# A helical minibinder against the FAD-binding domain of an Arabidopsis oxidase

The starting design is a 73-residue minibinder that lays its second and third helices across a patch of strands and loops on its target, the FAD-binding FR-type domain of probable respiratory burst oxidase homolog protein I from Arabidopsis thaliana.

Target sequence: SRLYTVEICKVVIYPGNVVVLRMSKPTSFDYKSGQYVFVQCPSVSKFEWHPFSITSSPGDDYLSIHIRQRGDWTEGIKKAFSVVCHAPEAGKSGLLRADVPNQRSFPELLIDGPYGAPAQD

Starting binder sequence: MKKAEPMSKEEALKILKDHFENGEEPSAEQFARIAAIFDEYGDEMLGFRFLDLMTDFFVEGDEEAYKELKKLL

Predicted complex (target, then binder):
């Protein structure tokens, strides 16, 4: 089985509408650079899965993905995670961040993978 | 959605330098314009690394990120 429910550890929302989700790495999850996962967020859509490159390194103890704002689903992702972020600190350039959700839980996230060829030929 | 126009390399480097040397914080608009450079890299993963280094440098105070940002610009 390659389906995992993951625990979100950190959220960053950059100006330019890129959402970074850092999640705990499942125990048996093994991947190589250049691989990707399909992601579902049930609170945004109960049926849609969208692919994202894994942006963490295989040796990291976490997984991360970067989600660009491109359509309704990714807009839904941004909205769902913005609700749990801290307000920007004074003098900080509009970043929204959460290491611990201010509403006591992050949206649930499911991943399916890894998929794809490793980064080298 | 609002899109910031990417900042020139020269202007971005000046803002990095001012932060490194004097602790000067960029405005939200300046930060967004520097961040917008991420979309100009042909390699999407490199652009994402650029964004993460910006946070490391400007927000987390990681001075080593300054060196890495200069290499990318």
């Amino acid at each position: 089985s390659r389906l995992y429910t993951v625990e979100i550890c950190k959220v960053v929302i950059y100006p330019g509408n890129v959402v970074v989700l850092r999640m705990s790495k499942p125990t048996s999850f093994d991947y190589k650079s250049g691989q990707y996962v399909f992601v579902q967020c049930p609170s945004v859509s109960k049926f849609e899965w969208h692919p994202f490159s894994i942006t963490s390194s295989p040796g990291d103890d976490y997984l991360s993905i970067h989600i660009r704002q491109r359509g309704d689903w990714t807009e839904g992702i941004k909205k769902a995670f913005s609700v749990v972020c801290h307000a920007p600190e004074a003098g900080k350039s509009g970043l929204l961040r959460a290491d611990v959700p201010n509403q006591r839980s992050f949206p649930e996230l499911l991943i399916d993978g890894p998929y794809g060829a490793p980064a080298q030929d | 959605m609002k899109k910031a126009e990417p900042m020139s390399k020269e202007e971005a480097l000046k803002i990095l330098k001012d932060h490194f040397e004097n602790g000067e914080e960029p405005s939200a608009e300046q930060f967004a314009r520097i961040a917008a450079i991420f979309d100009e890299y042909g390699d999407e993963m490199l652009g994402f690394r650029f964004l993460d280094l910006m946070t490391d440098f400007f927000v987390e105070g990681d001075e080593e990120a300054y060196k890495e940002l200069k290499k990318l610009l």

All structures here are computed, and the effects on binding are predicted from them rather than measured.

Helix 3 supplies most of the interface. At one end, binder Glu44 pairs with target Arg70, and binder Met45 rests on target Thr55. In the middle, binder Phe48, Leu51, Asp52 and Thr55 cover a surface formed mainly by target Tyr14, Val18, His66 and Arg68. At the far end, binder Val59 and Glu60 meet target Arg97. Helix 2 lies alongside, with its Phe31 and Ala32 against target Pro15, and its Phe38 and Asp39 against target Arg68.

## Helix 3 across the target's strands

Trial 1 makes Thr55→Glu in the binder, and the result is predicted to bind more tightly than the start. The threonine hydrogen-bonds to target Tyr14 and touches target Leu95. Glutamate still lies against both, adds contact with target Val12, and forms salt bridges with target Lys10 and Arg97. The hydrogen bonds from binder positions 52 and 55 to Tyr14 drop out.

The trade probably pays because glutamate matches both features of this site: its methylenes cover nonpolar surface while its carboxylate reaches the basic side chains. This design becomes the incumbent.

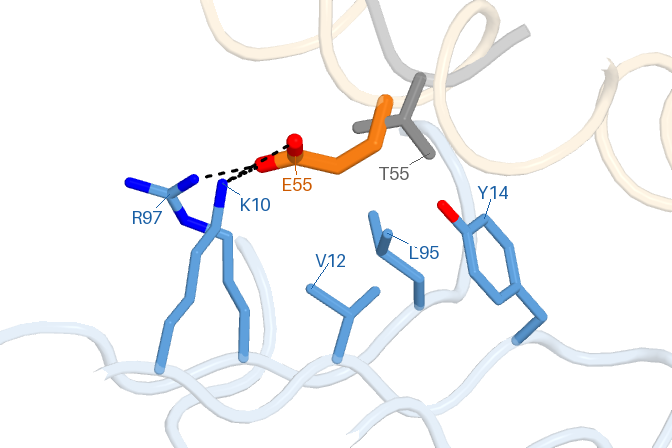
Binder Thr55→Glu, with the old side chain in gray, the new one in orange, and target Lys10, Val12, Tyr14, Leu95 and Arg97 in blue. Throughout, dashed lines are the polar contacts of just the one model drawn; a bond that most other predictions lack is treated as absent in the text.

In trial 2, Phe48→Ser, predicted affinity is far lower than the incumbent's. The phenyl ring lies against target His66 and Arg68. Serine still touches His66, meets target Thr55 and even hydrogen-bonds to Arg68, but binder Phe38 loses its contacts and binder Asp39 its salt bridge. A small polar group seems a poor substitute for a broad ring, which may also hold the arginine where helix 2 can use it. Phe48 stays.

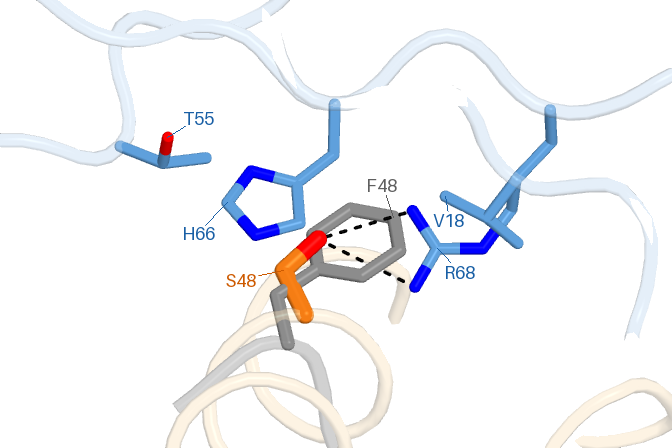
Binder Phe48→Ser beside target Val18, Thr55, His66 and Arg68.

## Helices 1 and 2

Trial 3 puts Phe20→Glu into helix 1 and leaves predicted binding about the same. Neither side chain has a persistent contact with the target, which probably explains why so drastic a change in chemistry goes unfelt. The mutation is not kept.

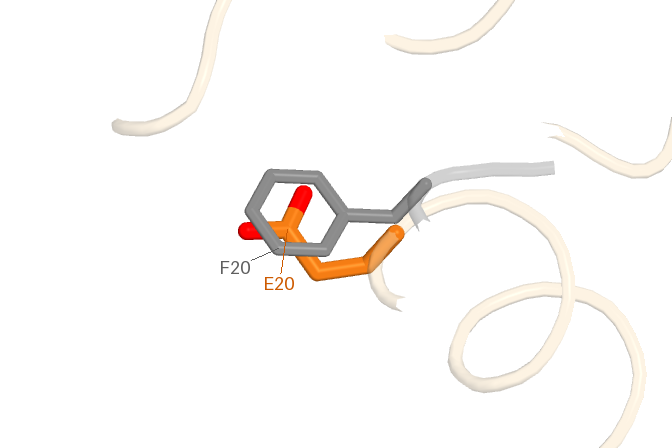
Binder Phe20→Glu, with no target residue near enough to be drawn.

With Phe38→Tyr in helix 2, trial 4 shows no real change in predicted affinity. Phenylalanine touches target Val18 and Arg68, whereas tyrosine keeps only Val18. The site appears to tolerate the hydroxyl without making use of it, and the incumbent retains phenylalanine.

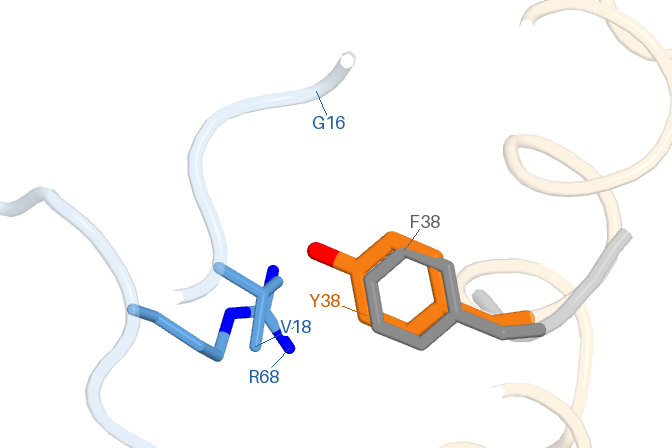
Binder Phe38→Tyr with target Gly16, Val18 and Arg68.

## The central face and the binder's amino terminus

Trial 5, Met45→Gly, is predicted to weaken binding greatly. Methionine reaches from early in helix 3 to Thr55 in a target loop, and glycine has nothing to reach with. Binder Ala32 and Phe38 also come away from the target, although other contacts appear along helix 3. Lost nonpolar contact is the likely cost, perhaps compounded by glycine's low helix propensity. The methionine is retained.

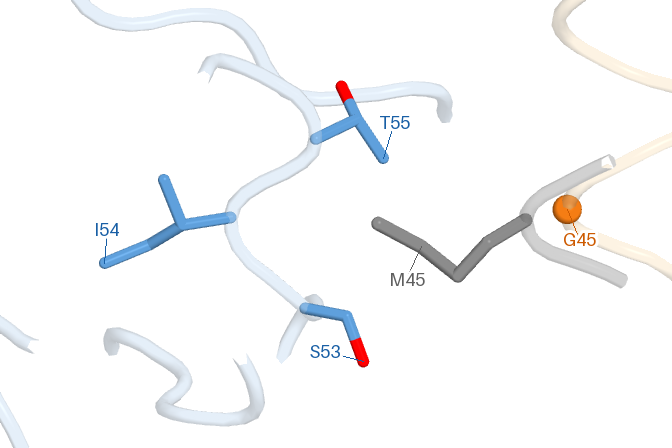
Binder Met45→Gly opposite target Ser53, Ile54 and Thr55.

Leu51→Tyr, in trial 6, is predicted to bind much more weakly. In the middle of helix 3, leucine sits against target Tyr14 and Val18, with a backbone hydrogen bond to Tyr14. Tyrosine preserves all this and adds a hydrogen bond to the backbone of target Gly16.

The trouble may lie with the neighbours: binder Phe38 loses target Val18 and Arg68, and binder Val59 loses target Arg97. The larger ring plausibly fits only by shifting the surrounding interface, and the design is set aside.

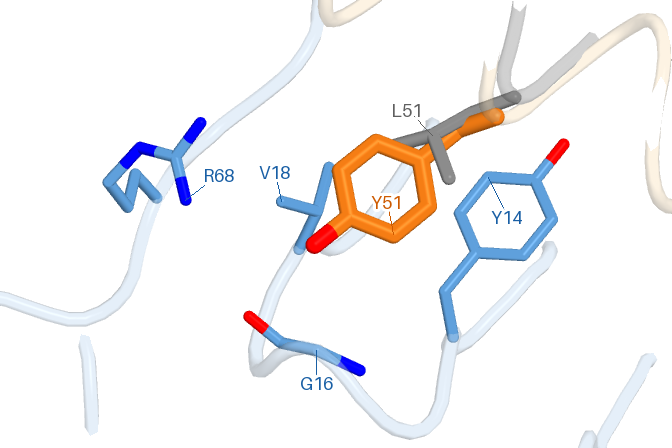
Binder Leu51→Tyr among target Tyr14, Gly16, Val18 and Arg68.

Trial 7 introduces Asp52→Ser, and predicted binding is weaker. Aspartate hydrogen-bonds to His66 on a target strand, while the shorter serine only grazes that histidine and target Tyr14. New hydrogen bonds elsewhere, including one from binder Glu55 to Tyr14, apparently do not make up for leaving the histidine without its partner. Asp52 remains.

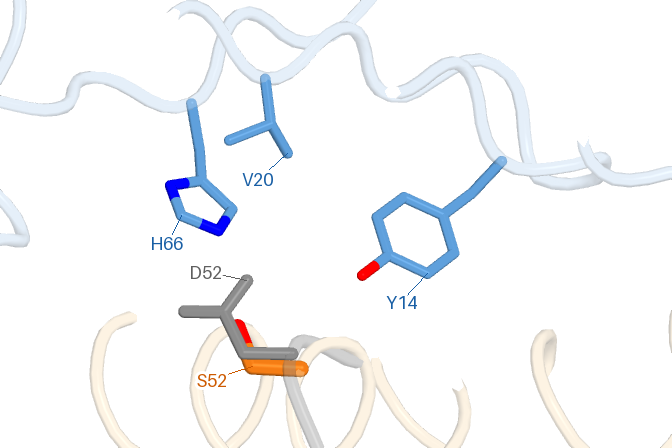
Binder Asp52→Ser facing target Tyr14, Val20 and His66.

For Met1→Phe, trial 8, predicted affinity is essentially unchanged. The binder's terminal methionine only brushes target Asn17, Gln69 and Lys78, and phenylalanine finds no lasting contact. A hydrophobic ring presumably offers little without a surface to settle on, and the incumbent stands.

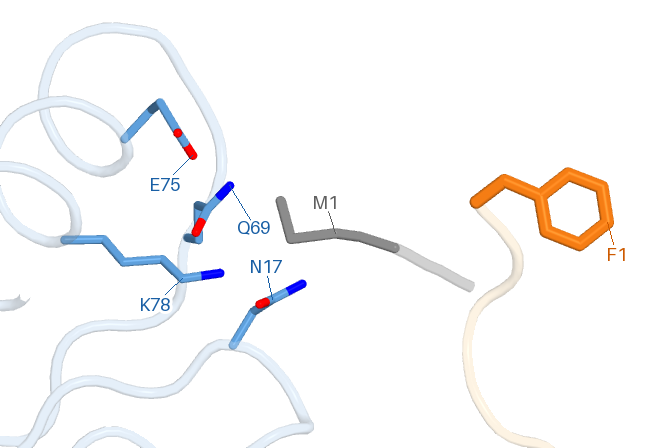
Binder Met1→Phe with target Asn17, Gln69, Glu75 and Lys78.

Trial 9 tries Asp52→Met, which makes predicted binding much weaker. Methionine reaches target His66, but simple contact replaces the hydrogen bond. Binder Glu55 also loses target Val12 and its salt bridge to target Arg97, while the early part of helix 3 gains contacts. Together with the serine result, this suggests that position 52 needs a polar group at a particular distance from the histidine. Aspartate is kept.

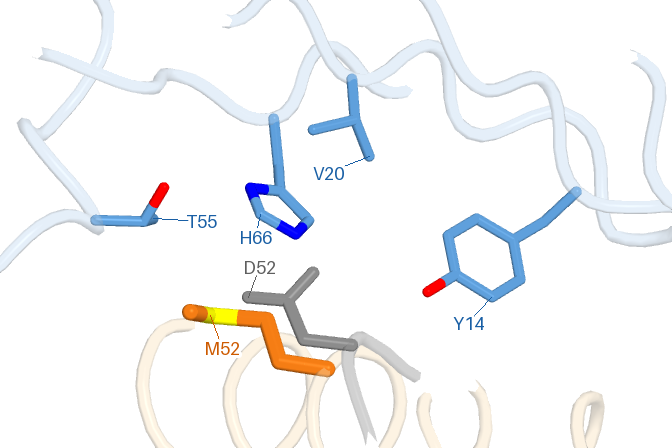
Binder Asp52→Met near target Tyr14, Val20, Thr55 and His66.

## Against the target's loops

Met45→Ser gives trial 10 a far lower predicted affinity. Like glycine, serine fails to maintain the contact with target Thr55. Binder Phe38 again comes away, and binder Phe48 loses target Arg68. Since serine lacks glycine's exceptional backbone freedom, the missing long side chain looks like the common cause. The mutation is dropped.

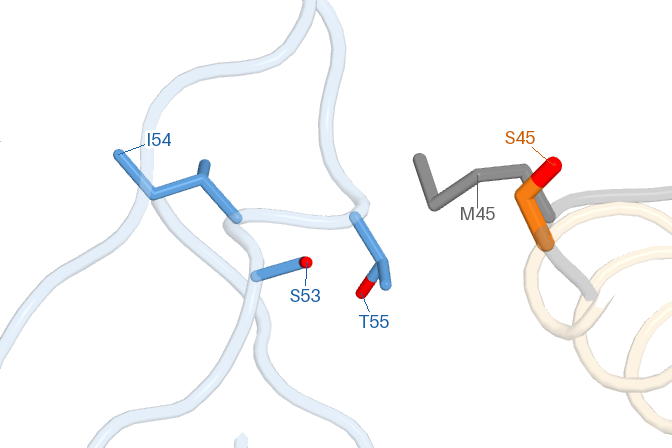
Binder Met45→Ser alongside target Ser53, Ile54 and Thr55.

In trial 11, Phe31→Val in helix 2 is predicted to weaken binding sharply. In the incumbent, this ring spans target Tyr14, Pro15, Ser93 and Leu95, bridging two stretches that are distant in sequence. Valine reaches only Pro15 and Ser93, and binder Phe38 and Phe48 both lose target Arg68. A short, branched side chain seems unable to fill the space, so it is not adopted.

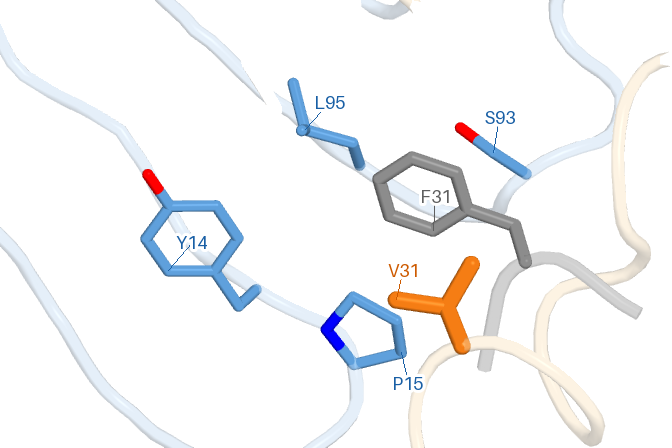
Binder Phe31→Val with target Tyr14, Pro15, Ser93 and Leu95.

Trial 12 makes Phe31→Leu, and this design too is predicted to bind far more weakly than the incumbent. Of the ring's partners, leucine keeps only target Ser93. Binder Ala35 picks up target Pro15, but binder Glu55 and Val59 shed contacts. Leucine is larger than valine and better suited to a helix, so the two results point to a need for the ring's reach and flat face. Phe31 stays in place.

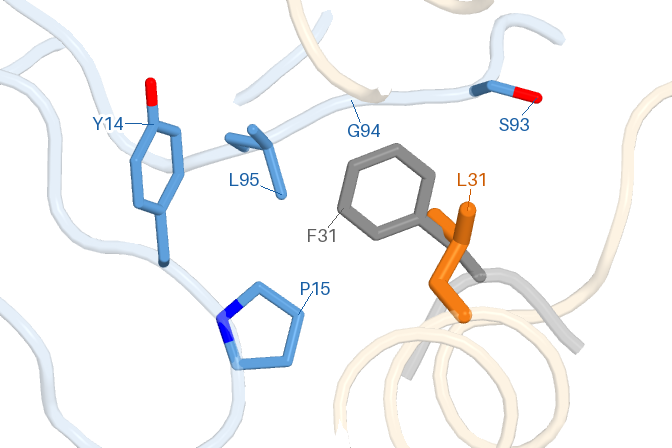
Binder Phe31→Leu beside target Tyr14, Pro15, Ser93, Gly94 and Leu95.

## Along helix 3 and its helix 2 flank

With Glu60→Asp in trial 13, predicted binding is stronger. In the incumbent, this glutamate at the far end of helix 3 forms salt bridges with target Lys10 and Arg97, but it also lies close to the like charge of target Asp99. Aspartate, one methylene shorter, keeps the Arg97 bridge and gives up both Lys10 and the close approach to Asp99.

Relief of that repulsion plausibly outweighs the lost pairing, particularly as binder Glu55 still engages Lys10. A backbone hydrogen bond also appears between binder Ala28 and target Lys92, and binder Val59 moves from target Arg97 to Pro88. Both new contacts also occur in variants that bring no gain, so they are less persuasive explanations. The incumbent now carries Thr55→Glu + Glu60→Asp.

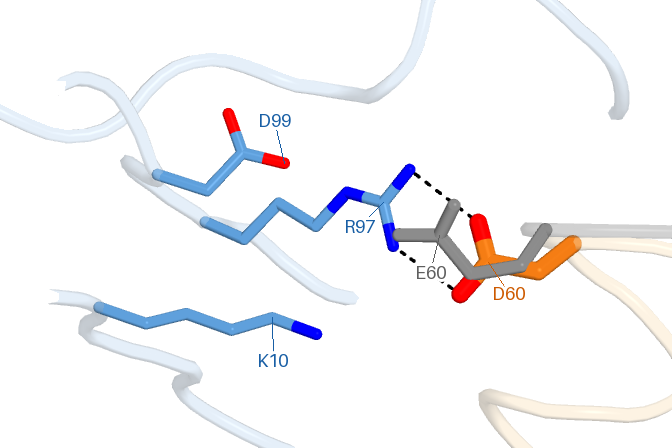
Binder Glu60→Asp near target Lys10, Arg97 and Asp99.

Trial 14, Met45→Asn, has a much lower predicted affinity than this new incumbent. Asparagine is larger than glycine or serine, yet it too makes no lasting contact with target Thr55, and binder Phe38 once more loses target Val18 and Arg68. The recurring pattern suggests that methionine both covers its own patch and helps seat helix 2. It is again retained.

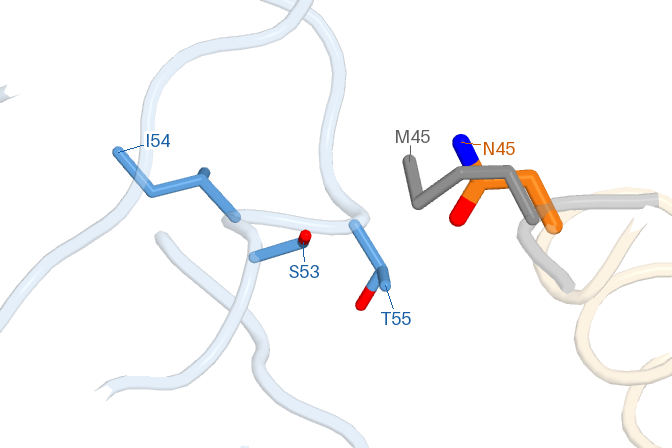
Binder Met45→Asn facing target Ser53, Ile54 and Thr55.

Glu55→Val, in trial 15, is predicted to weaken binding by a wide margin. Valine touches only target Tyr14, giving up the salt bridges to target Lys10 and Arg97 and the contacts with target Val12 and Leu95. No contacts change elsewhere, which supports the view that glutamate's length and charge matter locally, though the trial cannot separate the two. Glu55 is carried forward.

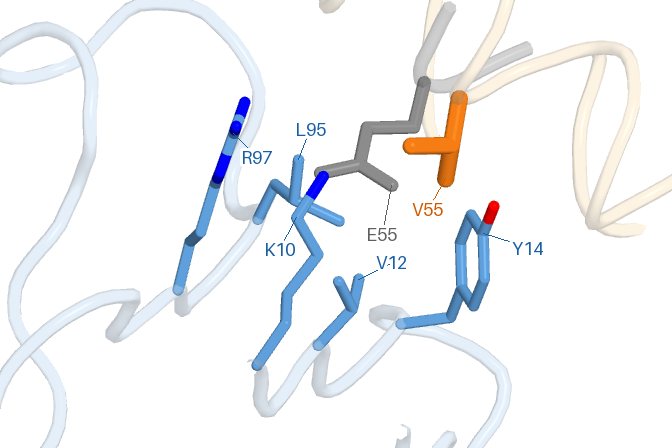
Binder Glu55→Val among target Lys10, Val12, Tyr14, Leu95 and Arg97.

Trial 16 repeats Phe38→Tyr, now with Asp60 present in the binder, and predicted affinity stays about level. As before, tyrosine holds target Val18 and lets go of target Arg68. Either ring seems adequate, and the incumbent is unchanged.

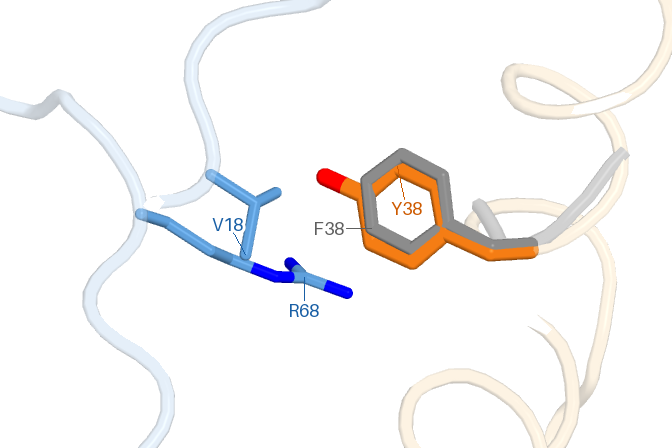
Binder Phe38→Tyr next to target Val18 and Arg68.

## The whole interface

The best design of the run is Thr55→Glu + Glu60→Asp. It is predicted to bind far more tightly than the start, and its interface is modelled with confidence.

Final binder sequence: MKKAEPMSKEEALKILKDHFENGEEPSAEQFARIAAIFDEYGDEMLGFRFLDLMEDFFVDGDEEAYKELKKLL

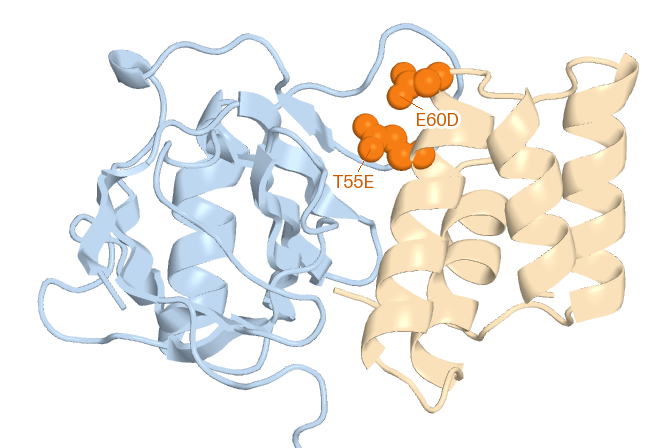
The final complex, with the target in pale blue, the binder in pale orange, and the side chains of Thr55→Glu + Glu60→Asp as orange spheres.

The predictions favor carefully placed acidic groups on helix 3. Binder position 55 does best with glutamate, long enough to lie across target Val12, Tyr14 and Leu95 and reach target Lys10 and Arg97. Position 60 does better with the shorter aspartate, which pairs with Arg97 while staying clear of target Asp99. Position 52 favors aspartate as a hydrogen-bond partner for target His66.

They also favor well-fitted nonpolar side chains: binder Phe31 between target Pro15 and Leu95, binder Phe48 over target His66 and Arg68, binder Met45 on target Thr55, and binder Leu51 against target Tyr14 and Val18. Binder position 38 accepts phenylalanine or tyrosine, and the changes tried at positions 1 and 20 make little difference.

By the same predictions, a binder should avoid smaller side chains at 31, 45 and 48, tyrosine at 51, and loss of the carboxylate at 52 or 55. An added hydrogen bond appears to be a poor bargain on this surface when it comes at the expense of the surrounding packing.